Side-chain substitutions in an antibody Fv modelled against a ubiquitin-like domain

A phenylalanine flanked by arginines marked the C-terminal tail of the target, a eukaryotic ubiquitin-like domain-containing protein. The site ran from this tail across neighbouring strands and loops to the end of a helix. All complexes described here were modelled, so both the structures and the binding outcomes were predictions rather than measurements.

Target sequence: MFPIFVKTLTGETLTIDVCADYDVEYIKEVIEEKLGIFVEQQRLIWAGREIFYGTICSQNIAKESTLHVIFRFRGGD

Starting Fv: VH: EVQLVQSGGDLVQPGGSLRLSCAVSGFTFDSSLDTWVRQAPGRGLEWVSLINKDGSINYADSVKGRFTISRDNSKNTLYLQMNSLRVEDTAVYYCARLDVDYSTGDYRAYWGQGTLVTVSS VL: DIQMTQSPSALSASVGDRVTITCQASQDVFTLLNWYQQKPGKAPKLLIYDADILHTGVPSRFSGGGSGTDFTFTISSLQPEDIATYYCHQIWDSSWTFGQGTKVELK

Backbone model:
């Protein structure tokens, strides 16, 4: 396992421990656990683009990488 | 209700210094950042600086090295220290707070009423 | 810096008209685009955040749309109290850039 970081627009930073073979959806599940924001309301941004699927490895997310999360609260779209 | 009360605007000479204050009161949501935005007379809005909840800071290129944003959490007050002032810094300065309520998804912006800074000889 | 370009810079319209303002970003800002209304001598007022979500208490005649680099702001039926300057504002990157503004006047 190794840490990665997820930063919100208001400057909050979460540390999430991951393995290279984890699905990137796991990141959203941890954010939901920590912040109470439904997975469906989260948009993960890595390397200047939104990511939807794949593994930590397949997305080239190395240890101590910083991702961004955007929350979209528009009621289920 | 969140309220932002500004003070510290004045007439100053070029090269001078001034400190703006923005006192924040009322309930805030789970996460917030504070920012300064200015508007020169007859001109559009220009972002100046922000300070995030975690204390990280960003400045517009036009003010880097001359302006310092800070926040005193014990007084719930945002500051902008302006040094080496230039005529082009003449503007109405607004403070603002952006709050997010993670439980409801509310994203809100609260603004101060603005304070005039005039830089002239 | 991400440049934000609004069109038009100014417009005149009659009460009841549909008004559309566009905003174009020089780089992808995803949906991190807000719309503000500013009346003379007043602080800006947030109308729309995250491209298309109405801020609490904003009349439903206001709407927003778009994502990425191309955004729209619409007043479905202009009212006299809507006379103001409107700004788009990206909050994606650290430059936090405003558009140059669109002045809306009564014809």
């Amino acid at each position: 396992m190794f840490p990665i970081f997820v930063k919100t627009l208001t400057g909050e930073t979460l540390t999430i421990d991951v393995c290279a073979d984890y699905d990137v959806e796991y990141i959203k599940e941890v954010i939901e656990e920590k912040l109470g924001i439904f997975v469906e309301q989260q948009r993960l941004i890595w390397a200047g683009r939104e990511i939807f699927y794949g593994t930590i490895c397949s997305q080239n997310i190395a240890k101590e990488s910083t991702l961004h999360v955007i929350f979209r609260f528009r009621g289920g779209d | 209700e969140v309220q932002l009360v500004q003070s510290g605007g004045d007439l100053v000479q070029p090269g001078g210094s001034l400190r703006l204050s923005c006192a924040v009161s009322g309930f805030t949501f789970d996460s917030s950042l504070d920012t300064w935005v200015r508007q020169a007379p007859g001109r559009g809005l220009e972002w100046v600086s922000l300070i995030n909840k975690d204390g990280s800071i960003n400045y517009a290129d036009s003010v880097k090295g001359r302006f310092t944003i800070s926040r005193d959490n014990s007084k719930n007050t945002l500051y902008l220290q302006m040094n080496s002032l230039r005529v082009e810094d003449t503007a109405v300065y607004y403070c603002a707070r952006l709050d997010v309520d993670y439980s409801t998804g509310d994203y809100r912006a609260y603004w101060g009423q603005g304070t005039l800074v005039t830089v002239s000889s | 810096d991400i440049q934000m370009t609004q069109s038009p810079s100014a417009l005149s319209a009659s009460v009841g008209d549909r008004v559309t303002i566009t905003c174009q970003a020089s780089q992808d800002v995803f949906t991190l685009l807000n719309w503000y209304q500013q009346k003379p001598g007043k602080a800006p007022k947030l109308l729309i955040y995250d491209a298309d979500i109405l801020h609490t208490g904003v009349p439903s005649r206001f709407s927003g749309g778009g994502s990425g680099t191309d955004f729209t702001f619409t007043i479905s039926s202009l009212q006299p109290e809507d006379i103001a300057t409107y700004y788009c504002h990206q909050i994606w990157d650290s430059s936090w850039t405003f558009g140059q503004g669109t002045k809306v006047e009564l014809k």

The prefixes H: and L: denote the binder's heavy and light chains, and unprefixed residues belong to the target. Numbering is sequential along each chain and follows no antibody scheme. Each candidate was compared with its parent, the best design up to that point. At the start, H:Tyr102 in CDR-H3 lay against Leu35, Ile37 and Phe71, while in CDR-L1, L:Phe30 met Gly48 and L:Leu32 met Leu9.

The first candidate changed H:tyrosine 107 to leucine in CDR-H3 and ranked about level with the parent. The tyrosine had made no consistent contact, whereas the leucine reached Leu9. This nonpolar pairing brought no evident advantage and was not kept.

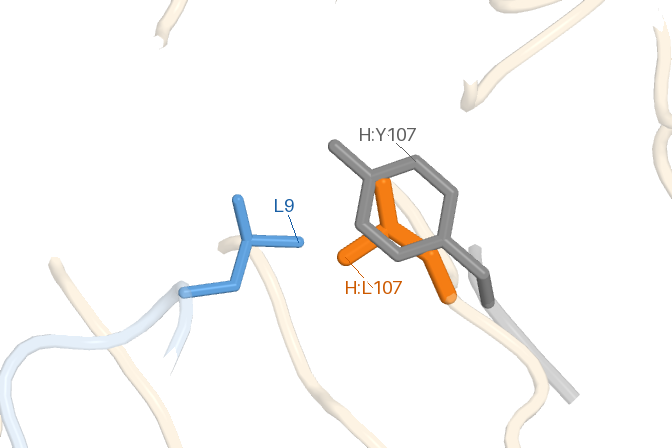
H:tyrosine 107 to leucine beside Leu9, with the old side chain in gray, the new one in orange and the target in blue. Here and below, any dashes link polar atoms that lie close in one sampled model; the text counts only contacts that most of the models share.

Changing H:tyrosine 102 to leucine, H:glycine 105 to aspartate and, in CDR-L2, L:aspartate 52 to glutamine was computed to be strongly unfavorable. No reliable pose emerged, so the new contacts were unknown. Removing the ring from Leu35, Ile37 and Phe71 could have been costly, as could placing a charge near Phe73, but the effects could not be separated.

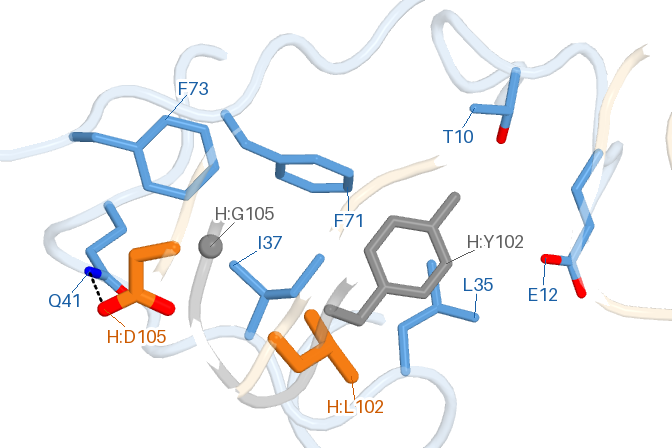
H:tyrosine 102 to leucine and H:glycine 105 to aspartate, with Leu35, Ile37, Phe71 and Phe73.

A candidate combining L:phenylalanine 30 to aspartate with L:aspartate 50 to tryptophan ranked worse, and its placement on the target was uncertain. It exchanged the ring beside Gly48 for a charge and added bulk at a CDR-L2 position that had lacked a stable contact. Either might have disturbed the fit.

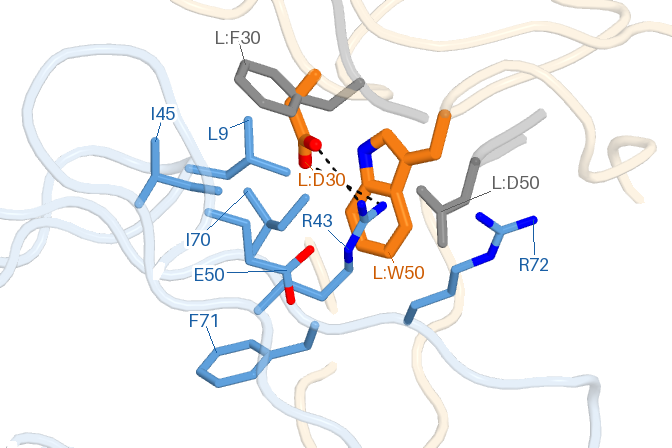
L:phenylalanine 30 to aspartate and L:aspartate 50 to tryptophan, with Arg43, Ile45, Ile70 and Arg72.

Together, H:serine 31 to proline, H:leucine 33 to isoleucine and L:isoleucine 53 to valine were predicted to destabilize the complex greatly. The original residues had only grazed Glu12, Thr10 and Phe73, respectively, and the candidate had no dependable pose. Proline and a β-branched residue may have constrained CDR-H1, but the contacts offered no explanation.

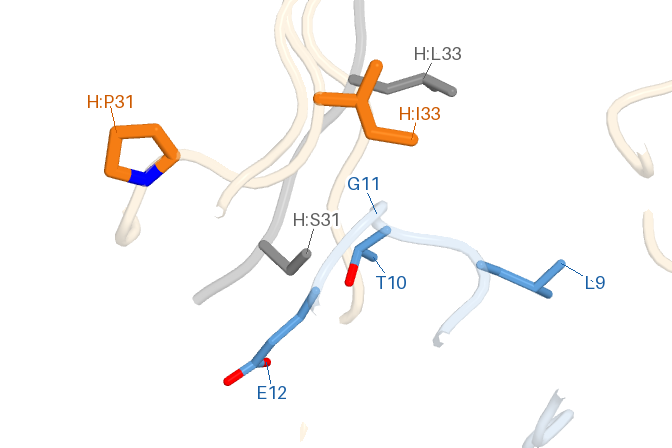
H:serine 31 to proline and H:leucine 33 to isoleucine, with Leu9, Thr10, Gly11 and Glu12.

With H:threonine 104 to arginine alone, the modelled interaction got stronger. Neither residue held a persistent target contact. Elsewhere, H:Leu33 settled against Thr10, H:Val100 met Phe73 and H:Asp54 formed a hydrogen bond to Thr13. The benefit therefore seemed indirect, perhaps arising from the conformation of CDR-H3. This candidate became the parent.

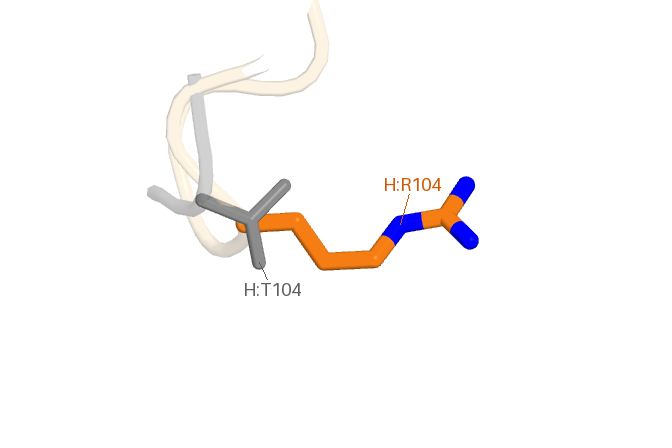
H:threonine 104 to arginine, with no target residue near enough to be drawn.

The pairing of H:serine 32 to tyrosine with H:glycine 105 to methionine ranked far better. Position H:32 still only brushed Thr10. Where glycine had merely skimmed Phe73, the methionine lay against Ile37 and Phe71, and its backbone hydrogen-bonded to that of Arg74 and Gly75. A flexible nonpolar side chain plausibly suited this hydrophobic surface, although it was not tested alone. L:Tyr49 and L:Asp50 also closed on Phe73, and H:Asp106 on Gly75, while contacts from H:Tyr107 to Phe71, L:Thr31 to Arg43 and L:Leu32 to Leu9 disappeared. Both substitutions were carried forward.

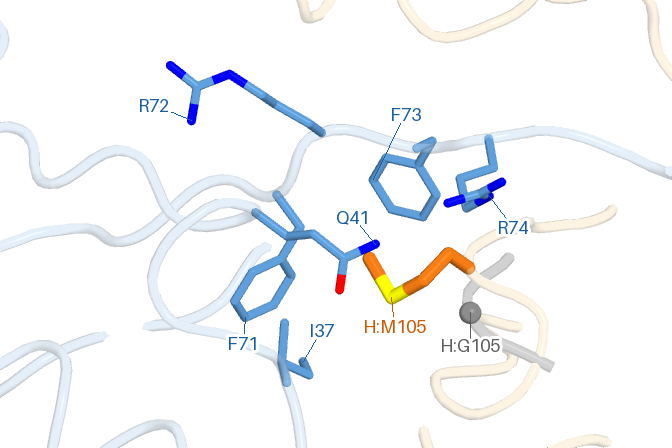
H:glycine 105 to methionine, with Ile37, Gln41, Phe71, Phe73 and Arg74.

The next candidate, with H:asparagine 52 to glycine, H:tyrosine 107 to leucine and L:threonine 31 to serine, was predicted to stabilize the complex. The glycine, in CDR-H2, gave up most of the asparagine's contact with Thr10 and Gly11, while H:Ser31 gained contact with Thr10. H:Leu107 kept Phe73 but lost Leu9, and L:Ser31 hydrogen-bonded to Arg43, which the threonine had scarcely reached. Smaller side chains may have allowed a closer fit, though none could be credited individually. All three entered the parent.

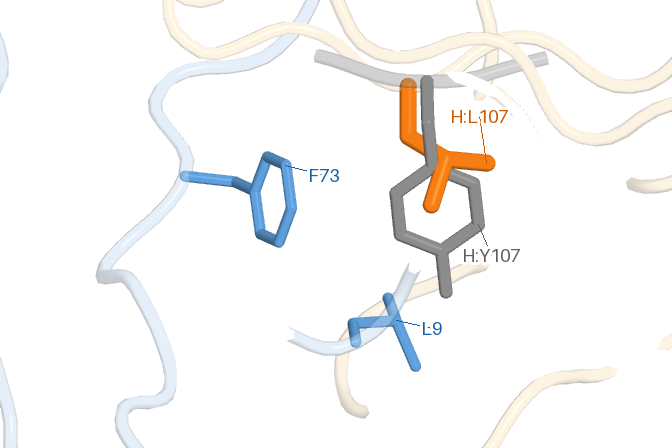
H:tyrosine 107 to leucine, with Leu9 and Phe73.

Substituting H:tyrosine 32 to serine, L:aspartate 50 to asparagine and L:isoleucine 53 to valine left the ranking essentially unchanged. Both light-chain positions stayed against Phe73, and H:32 remained marginal. The asparagine gained a hydrogen bond to the Phe71 backbone, and H:Asp54 one to Gly11, but H:Asp106 lost its bond to Gly76. These changes may have offset one another, and the parent was retained.

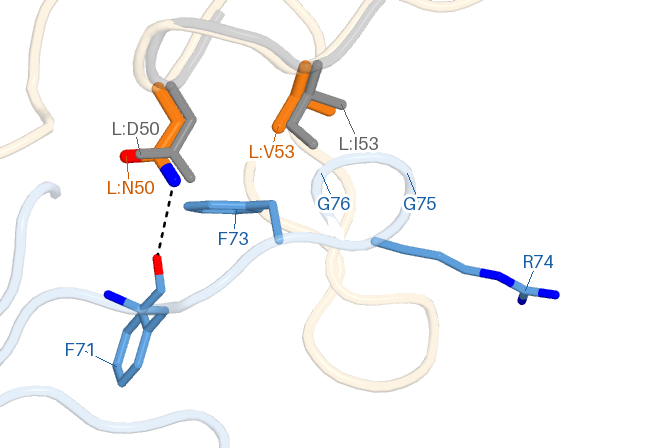
L:aspartate 50 to asparagine and L:isoleucine 53 to valine, with Phe71, Phe73 and Arg74.

The modelled interaction got much weaker with H:tyrosine 32 to phenylalanine, H:aspartate 54 to valine and L:isoleucine 53 to leucine. The aspartate had rested on Gly11 and hydrogen-bonded to Thr13. In a shifted pose, the valine instead met Leu14 and Lys34 and bonded to Glu12 through its backbone, while H:Ser31 lost its hydrogen bonds to Thr10 and Glu12. H:Phe32 made no lasting contact, and L:Leu53 stayed on Phe73. Loss of a polar anchor may have let the binder slide.

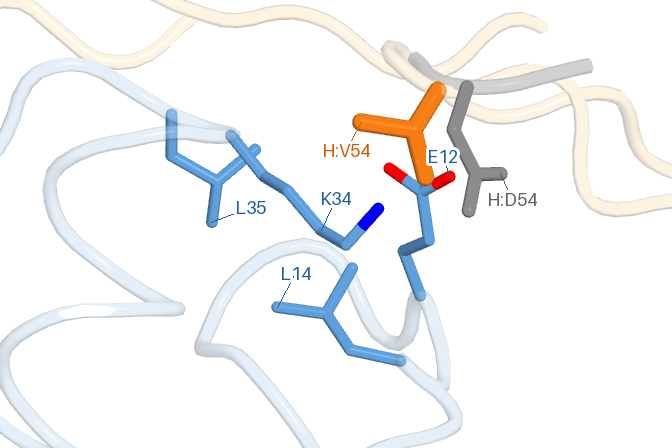
H:aspartate 54 to valine, with the old binder laid onto the new pose beside Glu12, Leu14, Lys34 and Leu35.

On its own, L:phenylalanine 30 to serine was computed to be highly unfavorable. In this parent the ring had covered Ile45, Arg49 and Ile70, whereas the serine offered only a hydrogen bond to Arg43. L:Asp50 and L:Asp52 formed salt bridges with Arg72, but L:Asp50 left Phe73, and the CDR-H3 contacts with Gly75 and Gly76 loosened. New polar interactions apparently could not replace burial of the hydrophobic strand surface.

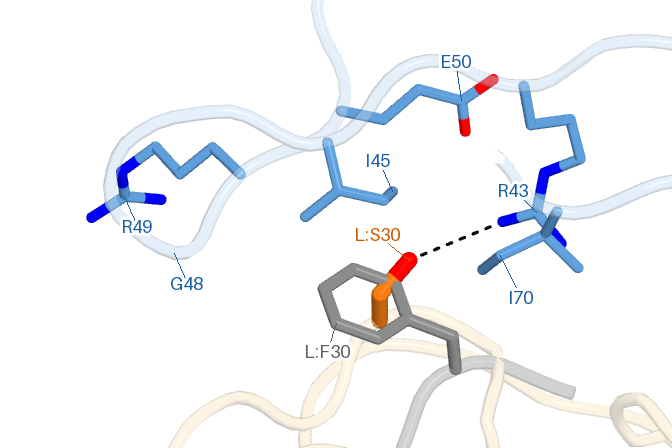
L:phenylalanine 30 to serine, with Arg43, Ile45, Arg49 and Ile70.

Combining H:tyrosine 102 to histidine with H:serine 103 to threonine gave a candidate that ranked worse. The tyrosine had spanned Leu35, Ile37 and Phe71 while hydrogen-bonding to Glu12. The smaller, more polar histidine retained only Leu35 and Ile37. Since H:103 remained at the fringe of Arg74, the ring change was the likelier cause.

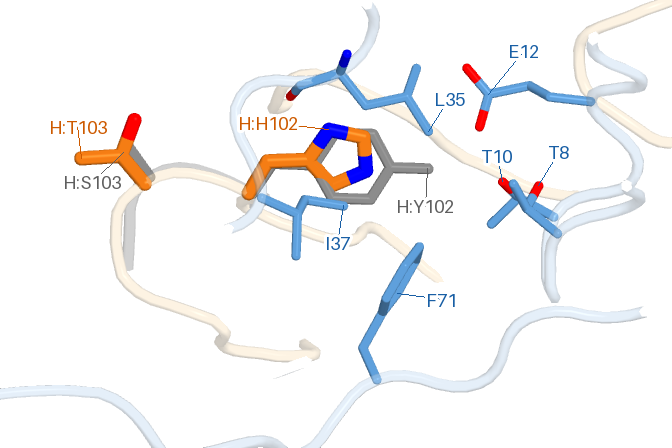
H:tyrosine 102 to histidine and H:serine 103 to threonine, with Glu12, Leu35, Ile37 and Phe71.

A set comprising H:tyrosine 102 to phenylalanine, H:aspartate 106 to asparagine and L:phenylalanine 30 to aspartate was predicted to destabilize the complex severely. H:Phe102 preserved the hydrophobic contacts but, lacking a hydroxyl, lost Glu12. H:Asn106 lost the hydrogen bond to Gly76 and hardly engaged the tail. L:Asp30 traded the ring's contacts for a salt bridge with Arg43, close to the like-charged Glu50. The result agreed with a need for the ring at L:30, although the other losses may have contributed.

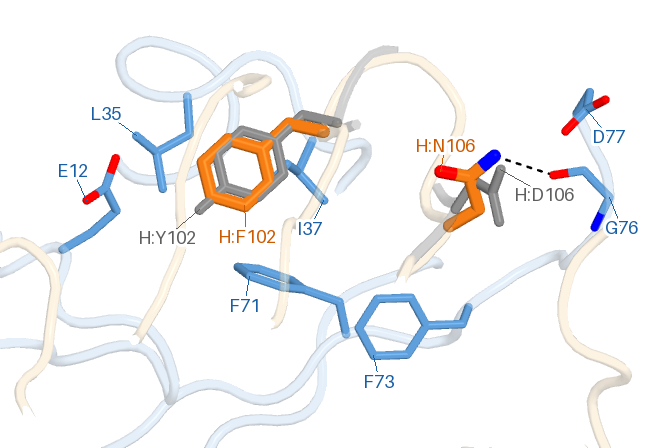
H:tyrosine 102 to phenylalanine and H:aspartate 106 to asparagine, with Glu12, Leu35, Ile37, Phe71 and Gly76.

Tested singly, L:isoleucine 53 to valine was computed to be about neutral. The shorter side chain met Arg74 instead of Phe73, and the hydrogen bonds from H:Met105 to Gly75 and H:Asp106 to Gly76 lapsed. The tail appeared to tolerate some rearrangement, and the parent stood.

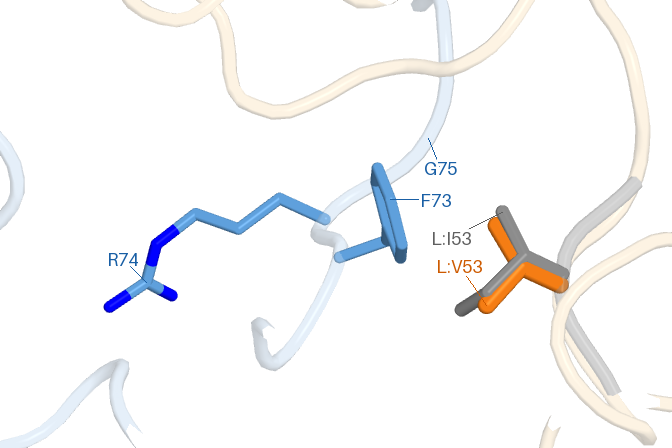
L:isoleucine 53 to valine, with Phe73, Arg74 and Gly75.

The modelled interaction got weaker with H:glycine 52 to asparagine, H:arginine 104 to threonine and H:methionine 105 to glutamine. The asparagine recovered contact with Thr10 and Gly11, and H:104 stayed peripheral. The glutamine hydrogen-bonded to Gln41 and kept the backbone bond to Arg74, but lost the methionine's contacts with Ile37, Phe71 and Phe73. A polar amide probably suited that surface poorly, though the two reversions could also have mattered.

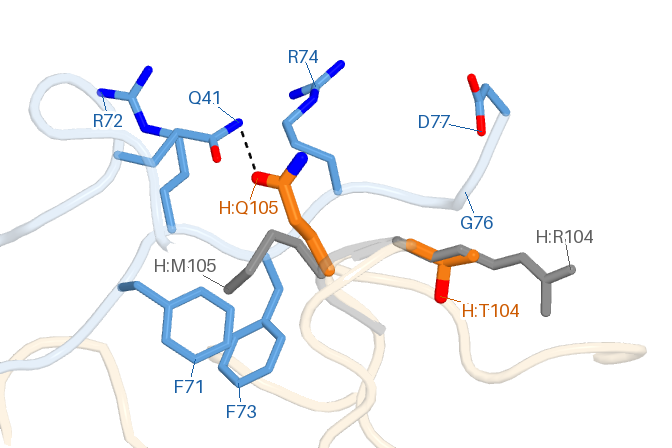
H:methionine 105 to glutamine and H:arginine 104 to threonine, with Gln41, Phe71, Phe73 and Arg74.

Reverting H:tyrosine 32 to serine by itself made no appreciable difference to the ranking, and it was not adopted. Either residue only skirted Thr10. New hydrogen bonds from H:Asp54 to Gly11 and H:Ser56 to Lys7 accompanied loss of the H:Asp106 bond to Gly76. The tyrosine thus seemed dispensable, suggesting that H:Met105 had supplied most of their earlier joint gain.

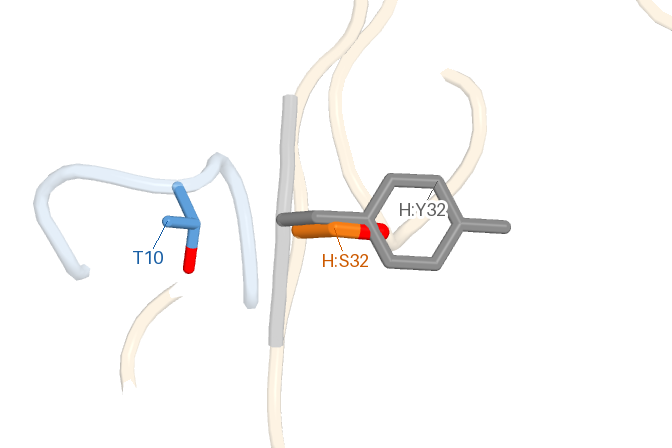
H:tyrosine 32 to serine beside Thr10.

Introducing H:tyrosine 32 to valine with H:lysine 53 to arginine was computed to be unfavorable. The arginine kept the backbone hydrogen bond to Thr10 but lost the lysine's contact with Glu12, which also lost its bond to H:Ser31. H:Val32 remained marginal, and H:Asp106 drew away from Gly76. Conserving the charge did not conserve the fit, although either substitution could have been responsible.

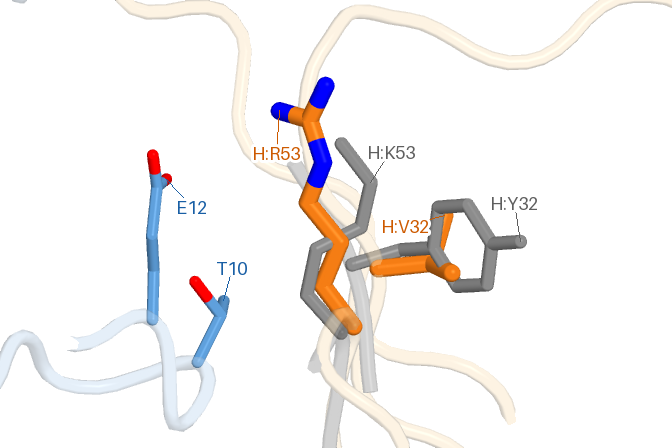
H:lysine 53 to arginine and H:tyrosine 32 to valine, with Thr10 and Glu12.

With H:aspartate 106 to serine and L:aspartate 50 to asparagine, the modelled interaction stayed much the same. The serine relinquished Gly75 and Gly76, and H:Met105 lost its bond to Gly75. However, L:Asn50 stayed on Phe73, and L:Ile53 gained Arg74 and Gly75. Neither negative charge appeared essential, and the parent was kept.

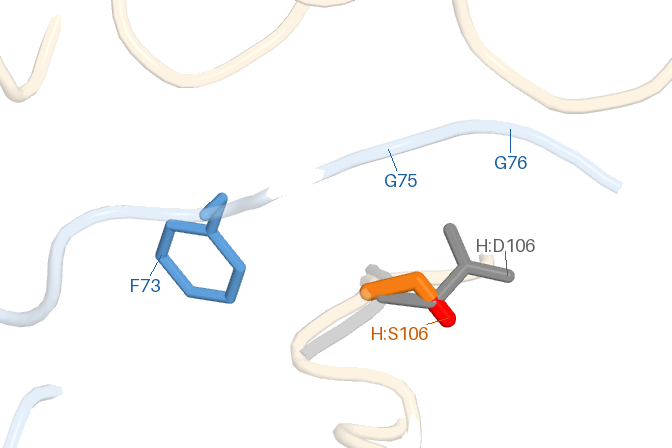
H:aspartate 106 to serine, with Phe73, Gly75 and Gly76.

The best design overall was therefore the seventh candidate, which ranked far better than the start and had a confidently predicted interface. Its substituted residues were H:Tyr32, H:Gly52, H:Arg104, H:Met105, H:Leu107 and L:Ser31.

Final Fv: VH: EVQLVQSGGDLVQPGGSLRLSCAVSGFTFDSYLDTWVRQAPGRGLEWVSLIGKDGSINYADSVKGRFTISRDNSKNTLYLQMNSLRVEDTAVYYCARLDVDYSRMDLRAYWGQGTLVTVSS VL: DIQMTQSPSALSASVGDRVTITCQASQDVFSLLNWYQQKPGKAPKLLIYDADILHTGVPSRFSGGGSGTDFTFTISSLQPEDIATYYCHQIWDSSWTFGQGTKVELK

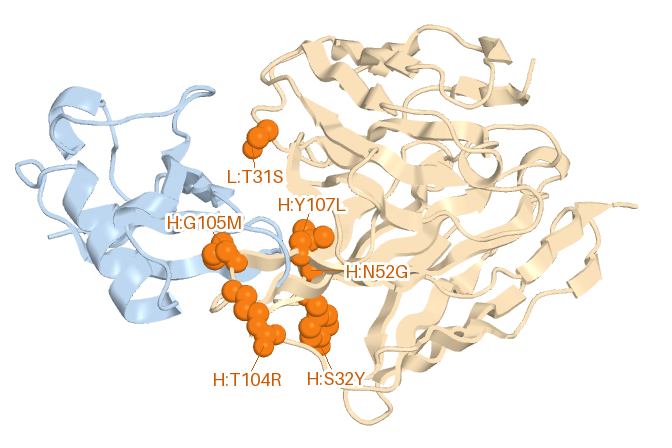
The final complex, with the target in pale blue, the binder in pale orange and side chains that differ from the start as orange spheres.

Overall, the predictions favored covering the target's hydrophobic surfaces with large side chains. The clearest case was the aromatic ring at L:30 over Ile45 and Ile70, beside L:Leu32 and L:Trp92. On the other surface, they favored a flexible nonpolar methionine at H:105 against Ile37, Phe71 and Phe73, with its backbone paired to the tail. They also favored tyrosine at H:102, whose ring covered Leu35, Ile37 and Phe71 while its hydroxyl could reach Glu12, although this position was never varied alone. H:Val100, H:Leu107 and residues in and beside CDR-L2 surrounded Phe73.

Around Thr10 to Thr13, the favored designs kept the polar contacts of H:Ser31, H:Lys53 and H:Asp54. They also carried a small hydroxyl at L:31 for Arg43 and an arginine at H:104 that seemed to act indirectly. Positions H:32, H:106, L:50 and L:53 tolerated some variation. The predictions argued against trading hydrophobic coverage at L:30, H:102 or H:105 for smaller or more polar groups, even when a new hydrogen bond or salt bridge formed in return.